User: What surface does this minibinder cover on its target, a STAS/SEC14 domain-containing protein from Sphingomonadaceae?

Target: MPDCHYALTFRPDLRLMDVAWHRHFTVNDVAAYARACWTEFDRHGFYPGYLLRMDMSRSAIQPQNALAMFRTHFAGFPQARRIAIVTASALARLQVQREMTQSYLQIFDRADTAFAWLTQDVAAVA

Starting binder: SFSPKTRARIIFLRKALAEAYAELAKIEKELKETEEGREEKEEEKGWVLDEMKLVKKMLANLIYNN

In silico complex, binder last:
């Protein structure tokens, strides 16, 4: 999918929905992104209790009207067990904290530390 | 004087505000350098200004309503 706003990858072996945002979203971009998320989530056989990484390190902040549309389009989306947000931006962190209040969400400066936290329960094969 | 939690929040909000000013300066420089993508850059400037307004309001509430 040649989408310049995001990359969306599913890892069924880890039950991981792995998302990267590349830039800001318009209201219409959010609708298309949400439809892709809903469709691909179902197509890959995911269900509640999955792991979510959202890498926002390249997209700093979003327009406020886009944030409102994320709330609308993701209402009722299956609940993750853990959510890791990746951003080093104080502005992006404030947006996340304002919009996402889940107790199972944490924010990380780096994608690798987020991944380690998300997959900590996966038994390491010696 | 502020609680440790409130002080930490003020410091964080000031960091966010500084980040917003830096982003605006970057956008202004880009606008001076090229006409290409001007409309998009003006929009980006607008939503950075919108976030700054929220941060300033949060800061004011913490400082002047405690």
């Amino acid at each position: 999918m040649p989408d310049c706003h995001y990359a969306l990858t599913f890892r069924p072996d880890l039950r991981l929905m792995d998302v990267a945002w590349h830039r800001h979203f318009t209201v219409n971009d959010v609708a298309a992104y949400a439809r892709a998320c809903w469709t691909e989530f179902d197509r890959h056989g995911f269900y509640p209790g999955y792991l979510l990484r959202m890498d926002m390190s390249r997209s700093a902040i979003q327009p406020q009207n886009a944030l409102a549309m994320f709330r609308t389009h993701f209402a009722g989306f299956p609940q993750a067990r853990r959510i890791a947000i990746v951003t080093a931006s104080a502005l992006a962190r404030l947006q996340v904290q304002r919009e996402m209040t889940q107790s199972y969400l944490q924010i990380f400066d780096r994608a690798d530390t987020a991944f380690a936290w998300l997959t900590q329960d996966v038994a390491a094969v010696a | 004087s502020f609680s440790p939690k409130t002080r930490a929040r003020i410091i964080f909000l000031r960091k966010a505000l500084a980040e917003a000013y830096a982003e605006l300066a970057k956008i202004e420089k880009e606008l001076k350098e090229t006409e290409e993508g001007r409309e998009e850059k003006e929009e980006e400037k607008g939503w950075v200004l919108d976030e700054m307004k929220l941060v300033k309001k949060m800061l004011a509430n913490l400082i002047y309503n405690n």

Expert: It covers a helical stretch of the target, including A90, L91, R93, L94, Q95, Q97 and R98, and nearby loops bearing H24, P63 and S89, along with Q64. The binder's first helix lies along S89 to Q97, while its second reaches H24, P63, Q64, Q95 and R98. The structures are computed, and every effect on binding is judged from a prediction of the interface, not measured.

User: What does A20L do to the binder?

Expert: It is predicted to be harmless. Alanine and leucine both touch target L91 from the first helix, so the extra bulk seems to fit without adding much. The starting design remains the running best.

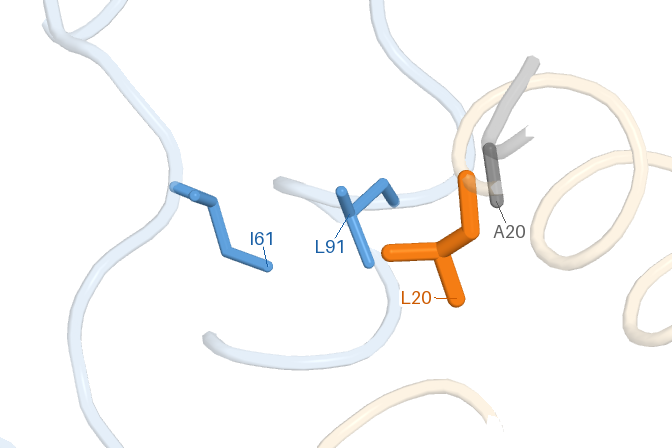
A20L near target I61 and L91, with the old side chain gray, the new one orange and target residues blue. Dashes in these pictures mark polar contacts in a single prediction; some don't hold up in repeat predictions, and the text doesn't count them.

User: And E51Y?

Expert: This mutant is predicted to bind far worse. From the second helix, binder E51 hydrogen-bonds to target Q64 and Q95 and forms a salt bridge with R98. With a bulky, uncharged tyrosine there, the binder cannot be placed reliably.

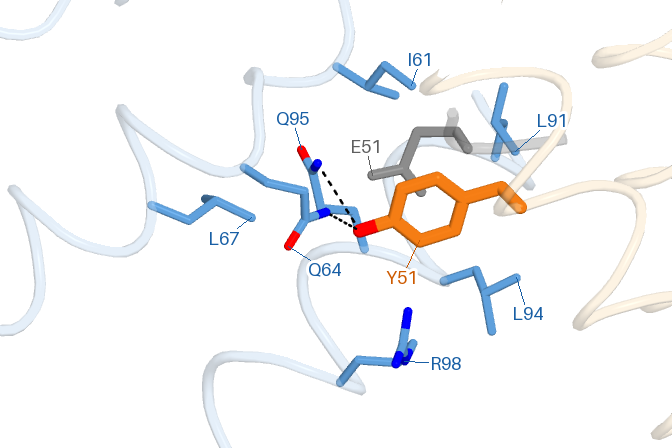
E51Y among target residues including Q64, Q95 and R98.

User: What about E51K?

Expert: It is predicted to be very harmful, and the binder's placement is again uncertain. Lysine cannot accept glutamate's hydrogen bonds, and its positive charge probably repels target R98.

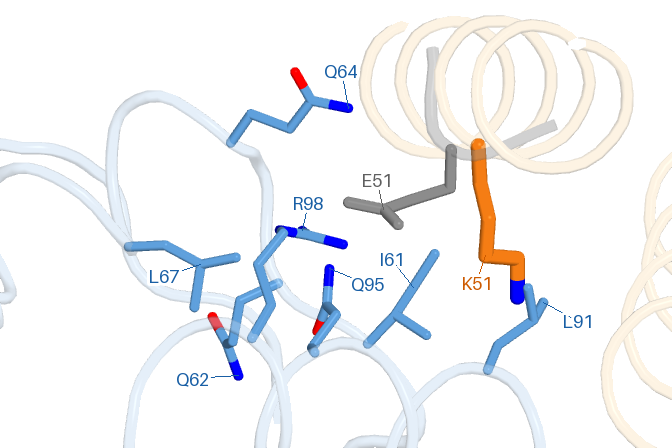
E51K laid onto the earlier design's pose, near target Q64, Q95 and R98.

User: How does E40S fare?

Expert: Predicted binding is about the same. Binder E40, in the second helix, only grazes target H24, and serine makes no lasting contact, so there seems little to lose.

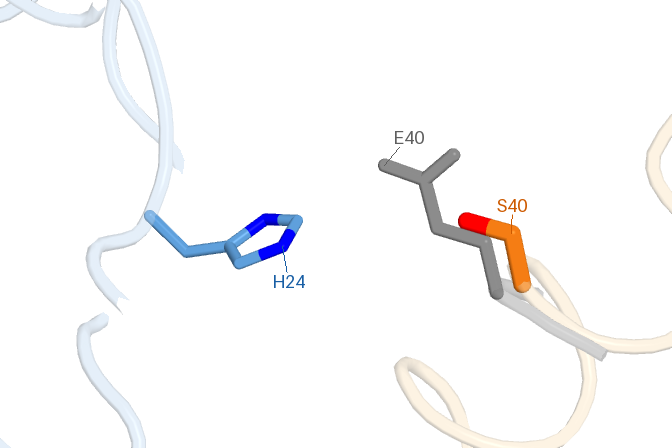
E40S beside target H24.

User: And W47S?

Expert: The mutant is predicted to bind worse. Binder W47 rests against target H24 and P63, whereas serine reaches only P63. The backbone hydrogen bond from binder D50 to target Q64 also goes. Serine probably covers too little of these loops.

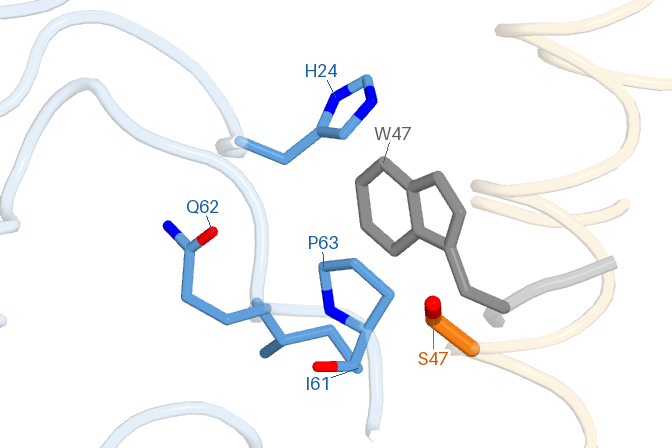
W47S near target H24, I61, Q62 and P63.

User: What happens with E51R?

Expert: It is predicted to bind far worse, with no dependable binding arrangement. Tyrosine, lysine and arginine all remove the negative charge, which suggests that the carboxylate facing target Q64, Q95 and R98 is an anchor.

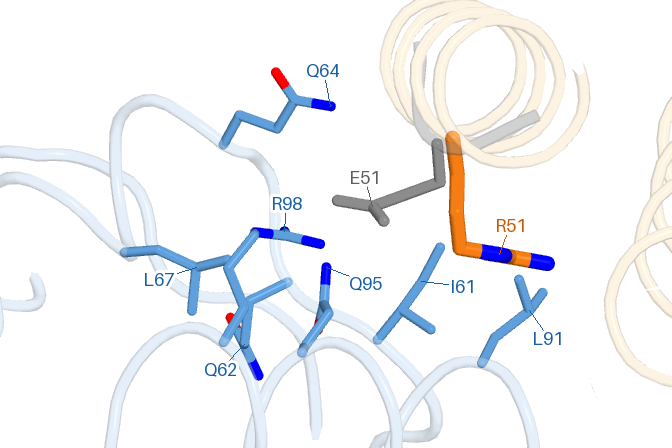
E51R laid onto the earlier design's pose, near target Q64, Q95 and R98.

User: And W47R?

Expert: This substitution is predicted to be very harmful. Arginine keeps tryptophan's contacts with target H24 and P63 and even hydrogen-bonds to H24, though binder D50 loses its bond to Q64. The contacts hardly explain so large a drop; perhaps a positive charge is costly to bury here.

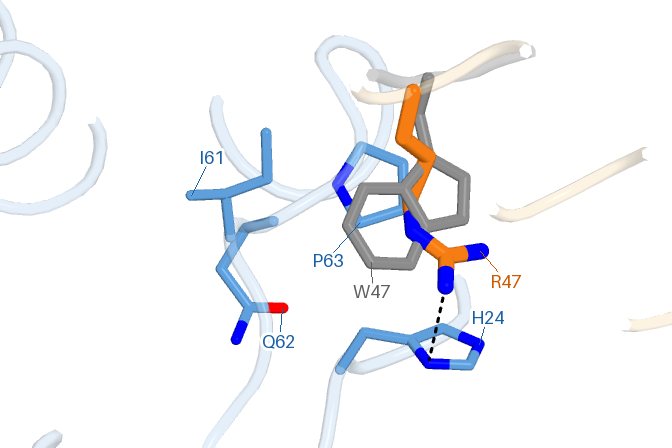
W47R near target H24, I61, Q62 and P63.

User: What about W47I?

Expert: It is predicted to bind better. Isoleucine holds on to target H24 and P63 and also reaches I61, so a compact, branched hydrocarbon seems to fit these loops better than a broad ring. Elsewhere, binder E19 gains a hydrogen bond to the backbone of target L91, and binder L54 settles against R98. W47I is carried forward as the running best.

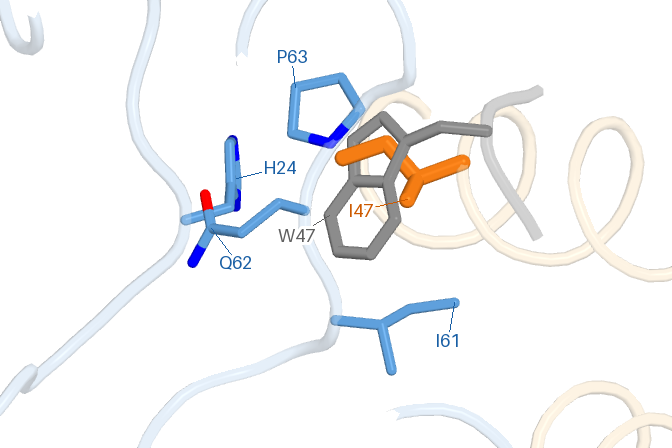
W47I near target H24, I61, Q62 and P63.

User: What does E23M do on that background?

Expert: It is predicted to be helpful. Binder E23, in the first helix, has no consistent contact, and methionine only brushes target A60 and L91. A nonpolar side chain may suit those neighbors better, but the contacts leave the gain unexplained, especially as a few others along this helix disappear. The running best is now E23M/W47I.

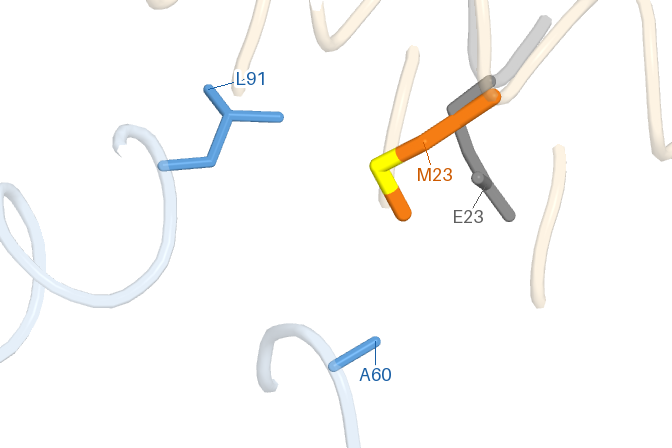
E23M beside target A60 and L91.

User: And E19V?

Expert: This mutant is predicted to bind worse than the running best. Binder E19 hydrogen-bonds to target S89 and the backbone of A90, and lies against both and L91. Valine retains only the L91 contact, and its side chain cannot form those bonds.

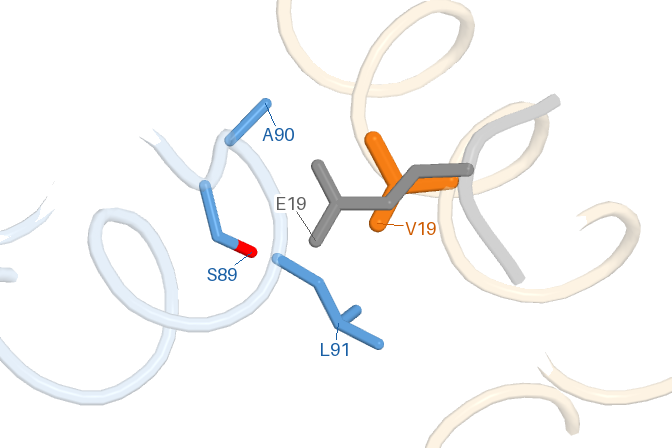
E19V near target S89, A90 and L91.

User: How about E19Y?

Expert: It is predicted to bind far worse. Tyrosine touches target S89 and A90 but loses the hydrogen bonds and the L91 contact, and binder F12 parts from A90. Together with valine, this suggests that the start of the target helix, with its exposed backbone amides, favors a well-placed hydrogen-bond acceptor.

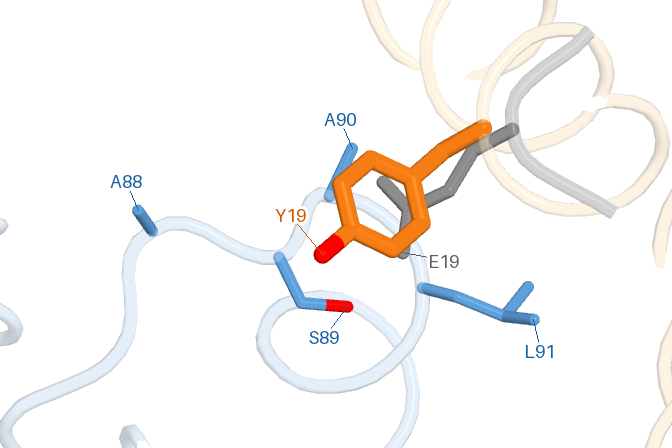
E19Y near target A88, S89, A90 and L91.

User: What about L54K?

Expert: The substitution is predicted to be very harmful. Binder L54, in the second helix, only skims target Q64 and R98 in the running best, yet lysine leaves the binder without a reliable placement. Repulsion from R98 is a plausible cause.

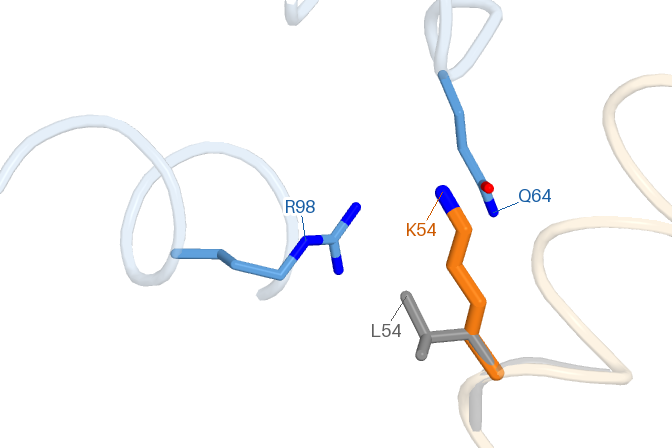
L54K laid onto the earlier design's pose, near target Q64 and R98.

User: And F12N?

Expert: It is predicted to be harmless. Binder F12 lies against target A90, R93 and L94, and asparagine gives up those contacts. Binder A16 and A20 pick up contacts with L94 and L91, which may compensate. The aromatic ring appears dispensable.

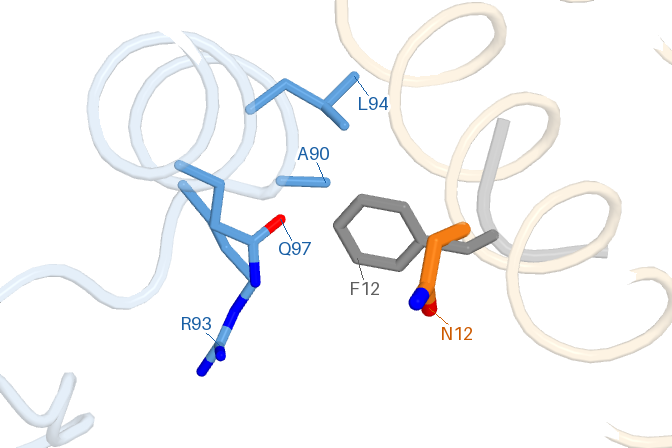
F12N near target A90, R93, L94 and Q97.

User: How does L54V do?

Expert: Predicted binding is essentially unchanged. Valine sits against target R98, which leucine only skims. Binder D50 loses its hydrogen bond to Q64 while E51 gains one. A smaller hydrophobic side chain seems sufficient.

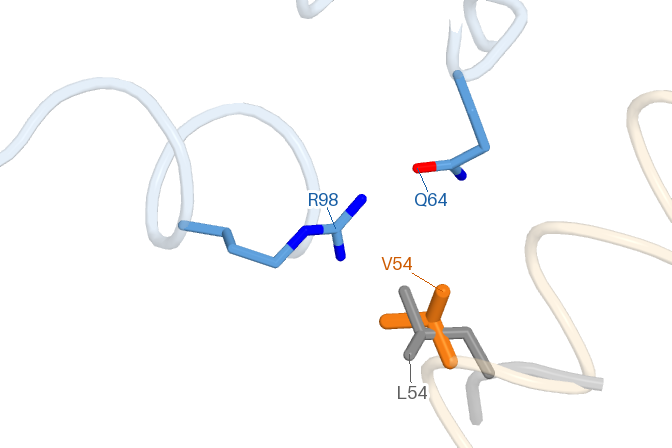
L54V beside target Q64 and R98.

User: What about I47R?

Expert: It is predicted to bind far worse. Arginine again hydrogen-bonds to target H24 and touches P63, but it misses isoleucine's contact with I61. In both backgrounds, that added bond apparently cannot replace a hydrophobic side chain.

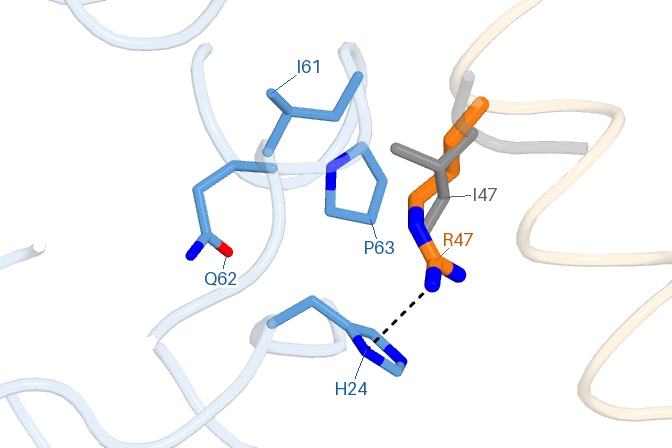
I47R near target H24, I61, Q62 and P63.

User: And R9T?

Expert: This one is predicted to be harmless. Binder R9 hydrogen-bonds to target Q97 in the starting design but only grazes L94 and Q97 in the running best. Threonine makes no stable contact, so this end of the first helix seems to contribute little.

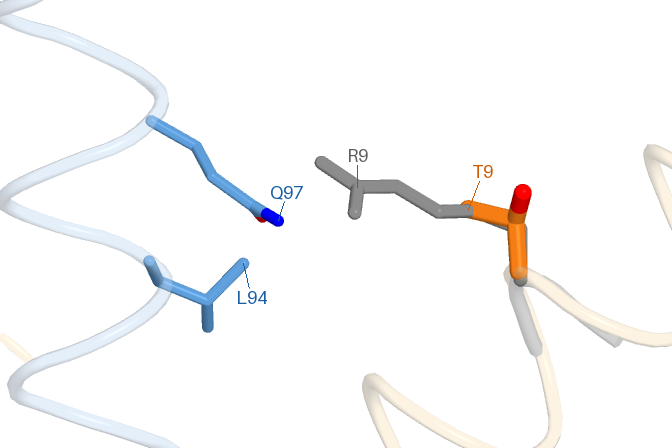
R9T beside target L94 and Q97.

User: What does L54P do?

Expert: The mutant is predicted to bind far worse. Proline keeps only a faint contact with target R98, while binder D50 loses its bond to Q64 and E19 its contact with L91. Proline lacks a backbone amide hydrogen, so it probably distorts the helix carrying E51.

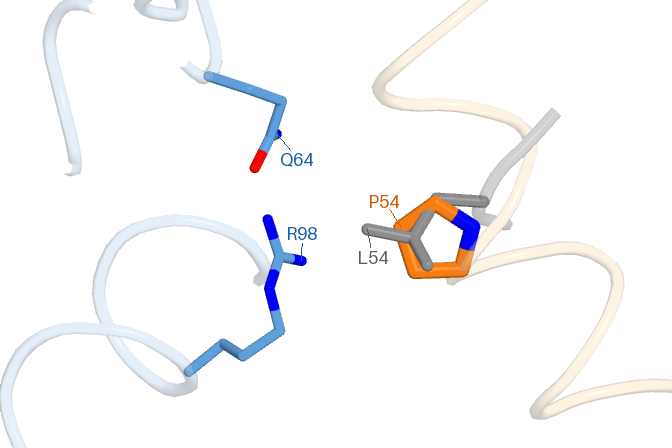
L54P beside target Q64 and R98.

User: And L54S?

Expert: It is predicted to be harmful. Serine just brushes target R98, and the bond from binder D50 to Q64 goes. The tolerated valine loses that bond too, so the likelier cause is the missing nonpolar surface beside the hydrocarbon stem of R98.

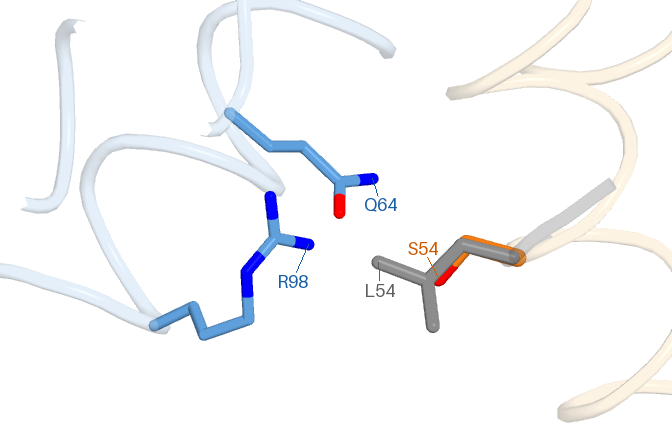
L54S beside target Q64 and R98.

User: What about F12L?

Expert: It is predicted to bind better. Leucine touches the same target residues as phenylalanine: A90, R93 and L94. Binder K15 now meets A90, and E51 regains its hydrogen bond to Q64. Since asparagine makes no difference, the gain may come from shedding the ring while keeping hydrophobic contact. F12L joins the running best.

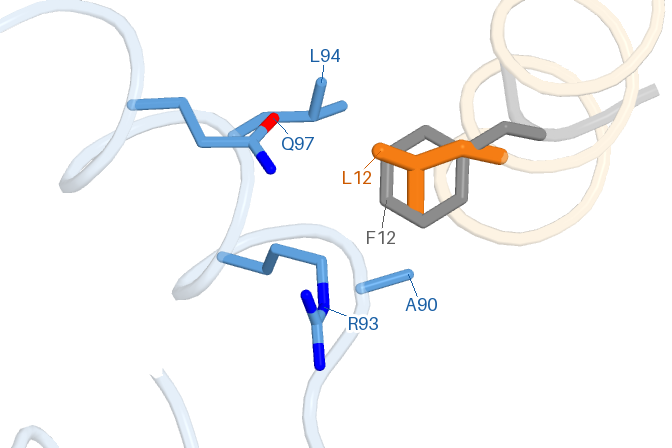
F12L near target A90, R93, L94 and Q97.

User: Which design comes out best overall?

Expert: F12L/E23M/W47I, which has a confidently modelled interface and is predicted to bind far better than the start.

Its sequence: SFSPKTRARIILLRKALAEAYAMLAKIEKELKETEEGREEKEEEKGIVLDEMKLVKKMLANLIYNN

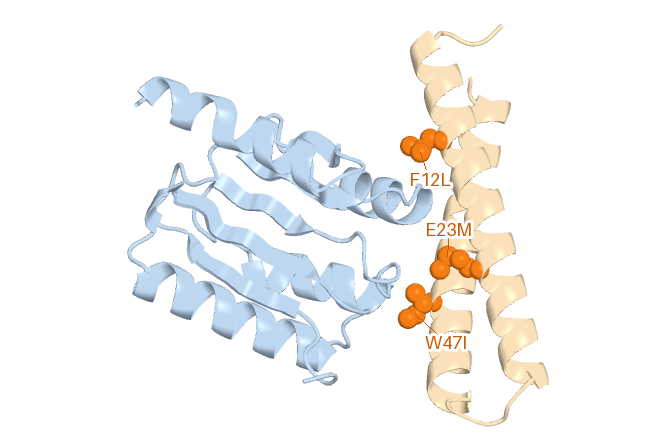
The whole final complex, with the target pale blue, the binder pale orange and side chains that differ from the start as orange spheres.

User: So what does this target want from a binder?

Expert: The predictions favor two glutamate anchors on the binder: E51 facing target Q64, Q95 and R98, and E19 facing S89 and the backbone of A90. Around them, they favor medium-sized hydrophobic side chains: isoleucine at binder position 47 against target H24, I61 and P63, leucine at 12 against A90, R93 and L94, and leucine or valine at 54 beside R98. Methionine at 23 is also favored, for less clear reasons. Binder positions 9, 20 and 40 tolerate the substitutions tried.

The predictions argue against replacing either anchor, placing a positive charge at 47, 51 or 54, shrinking 47 or 54 to serine, and putting proline into the second helix at 54.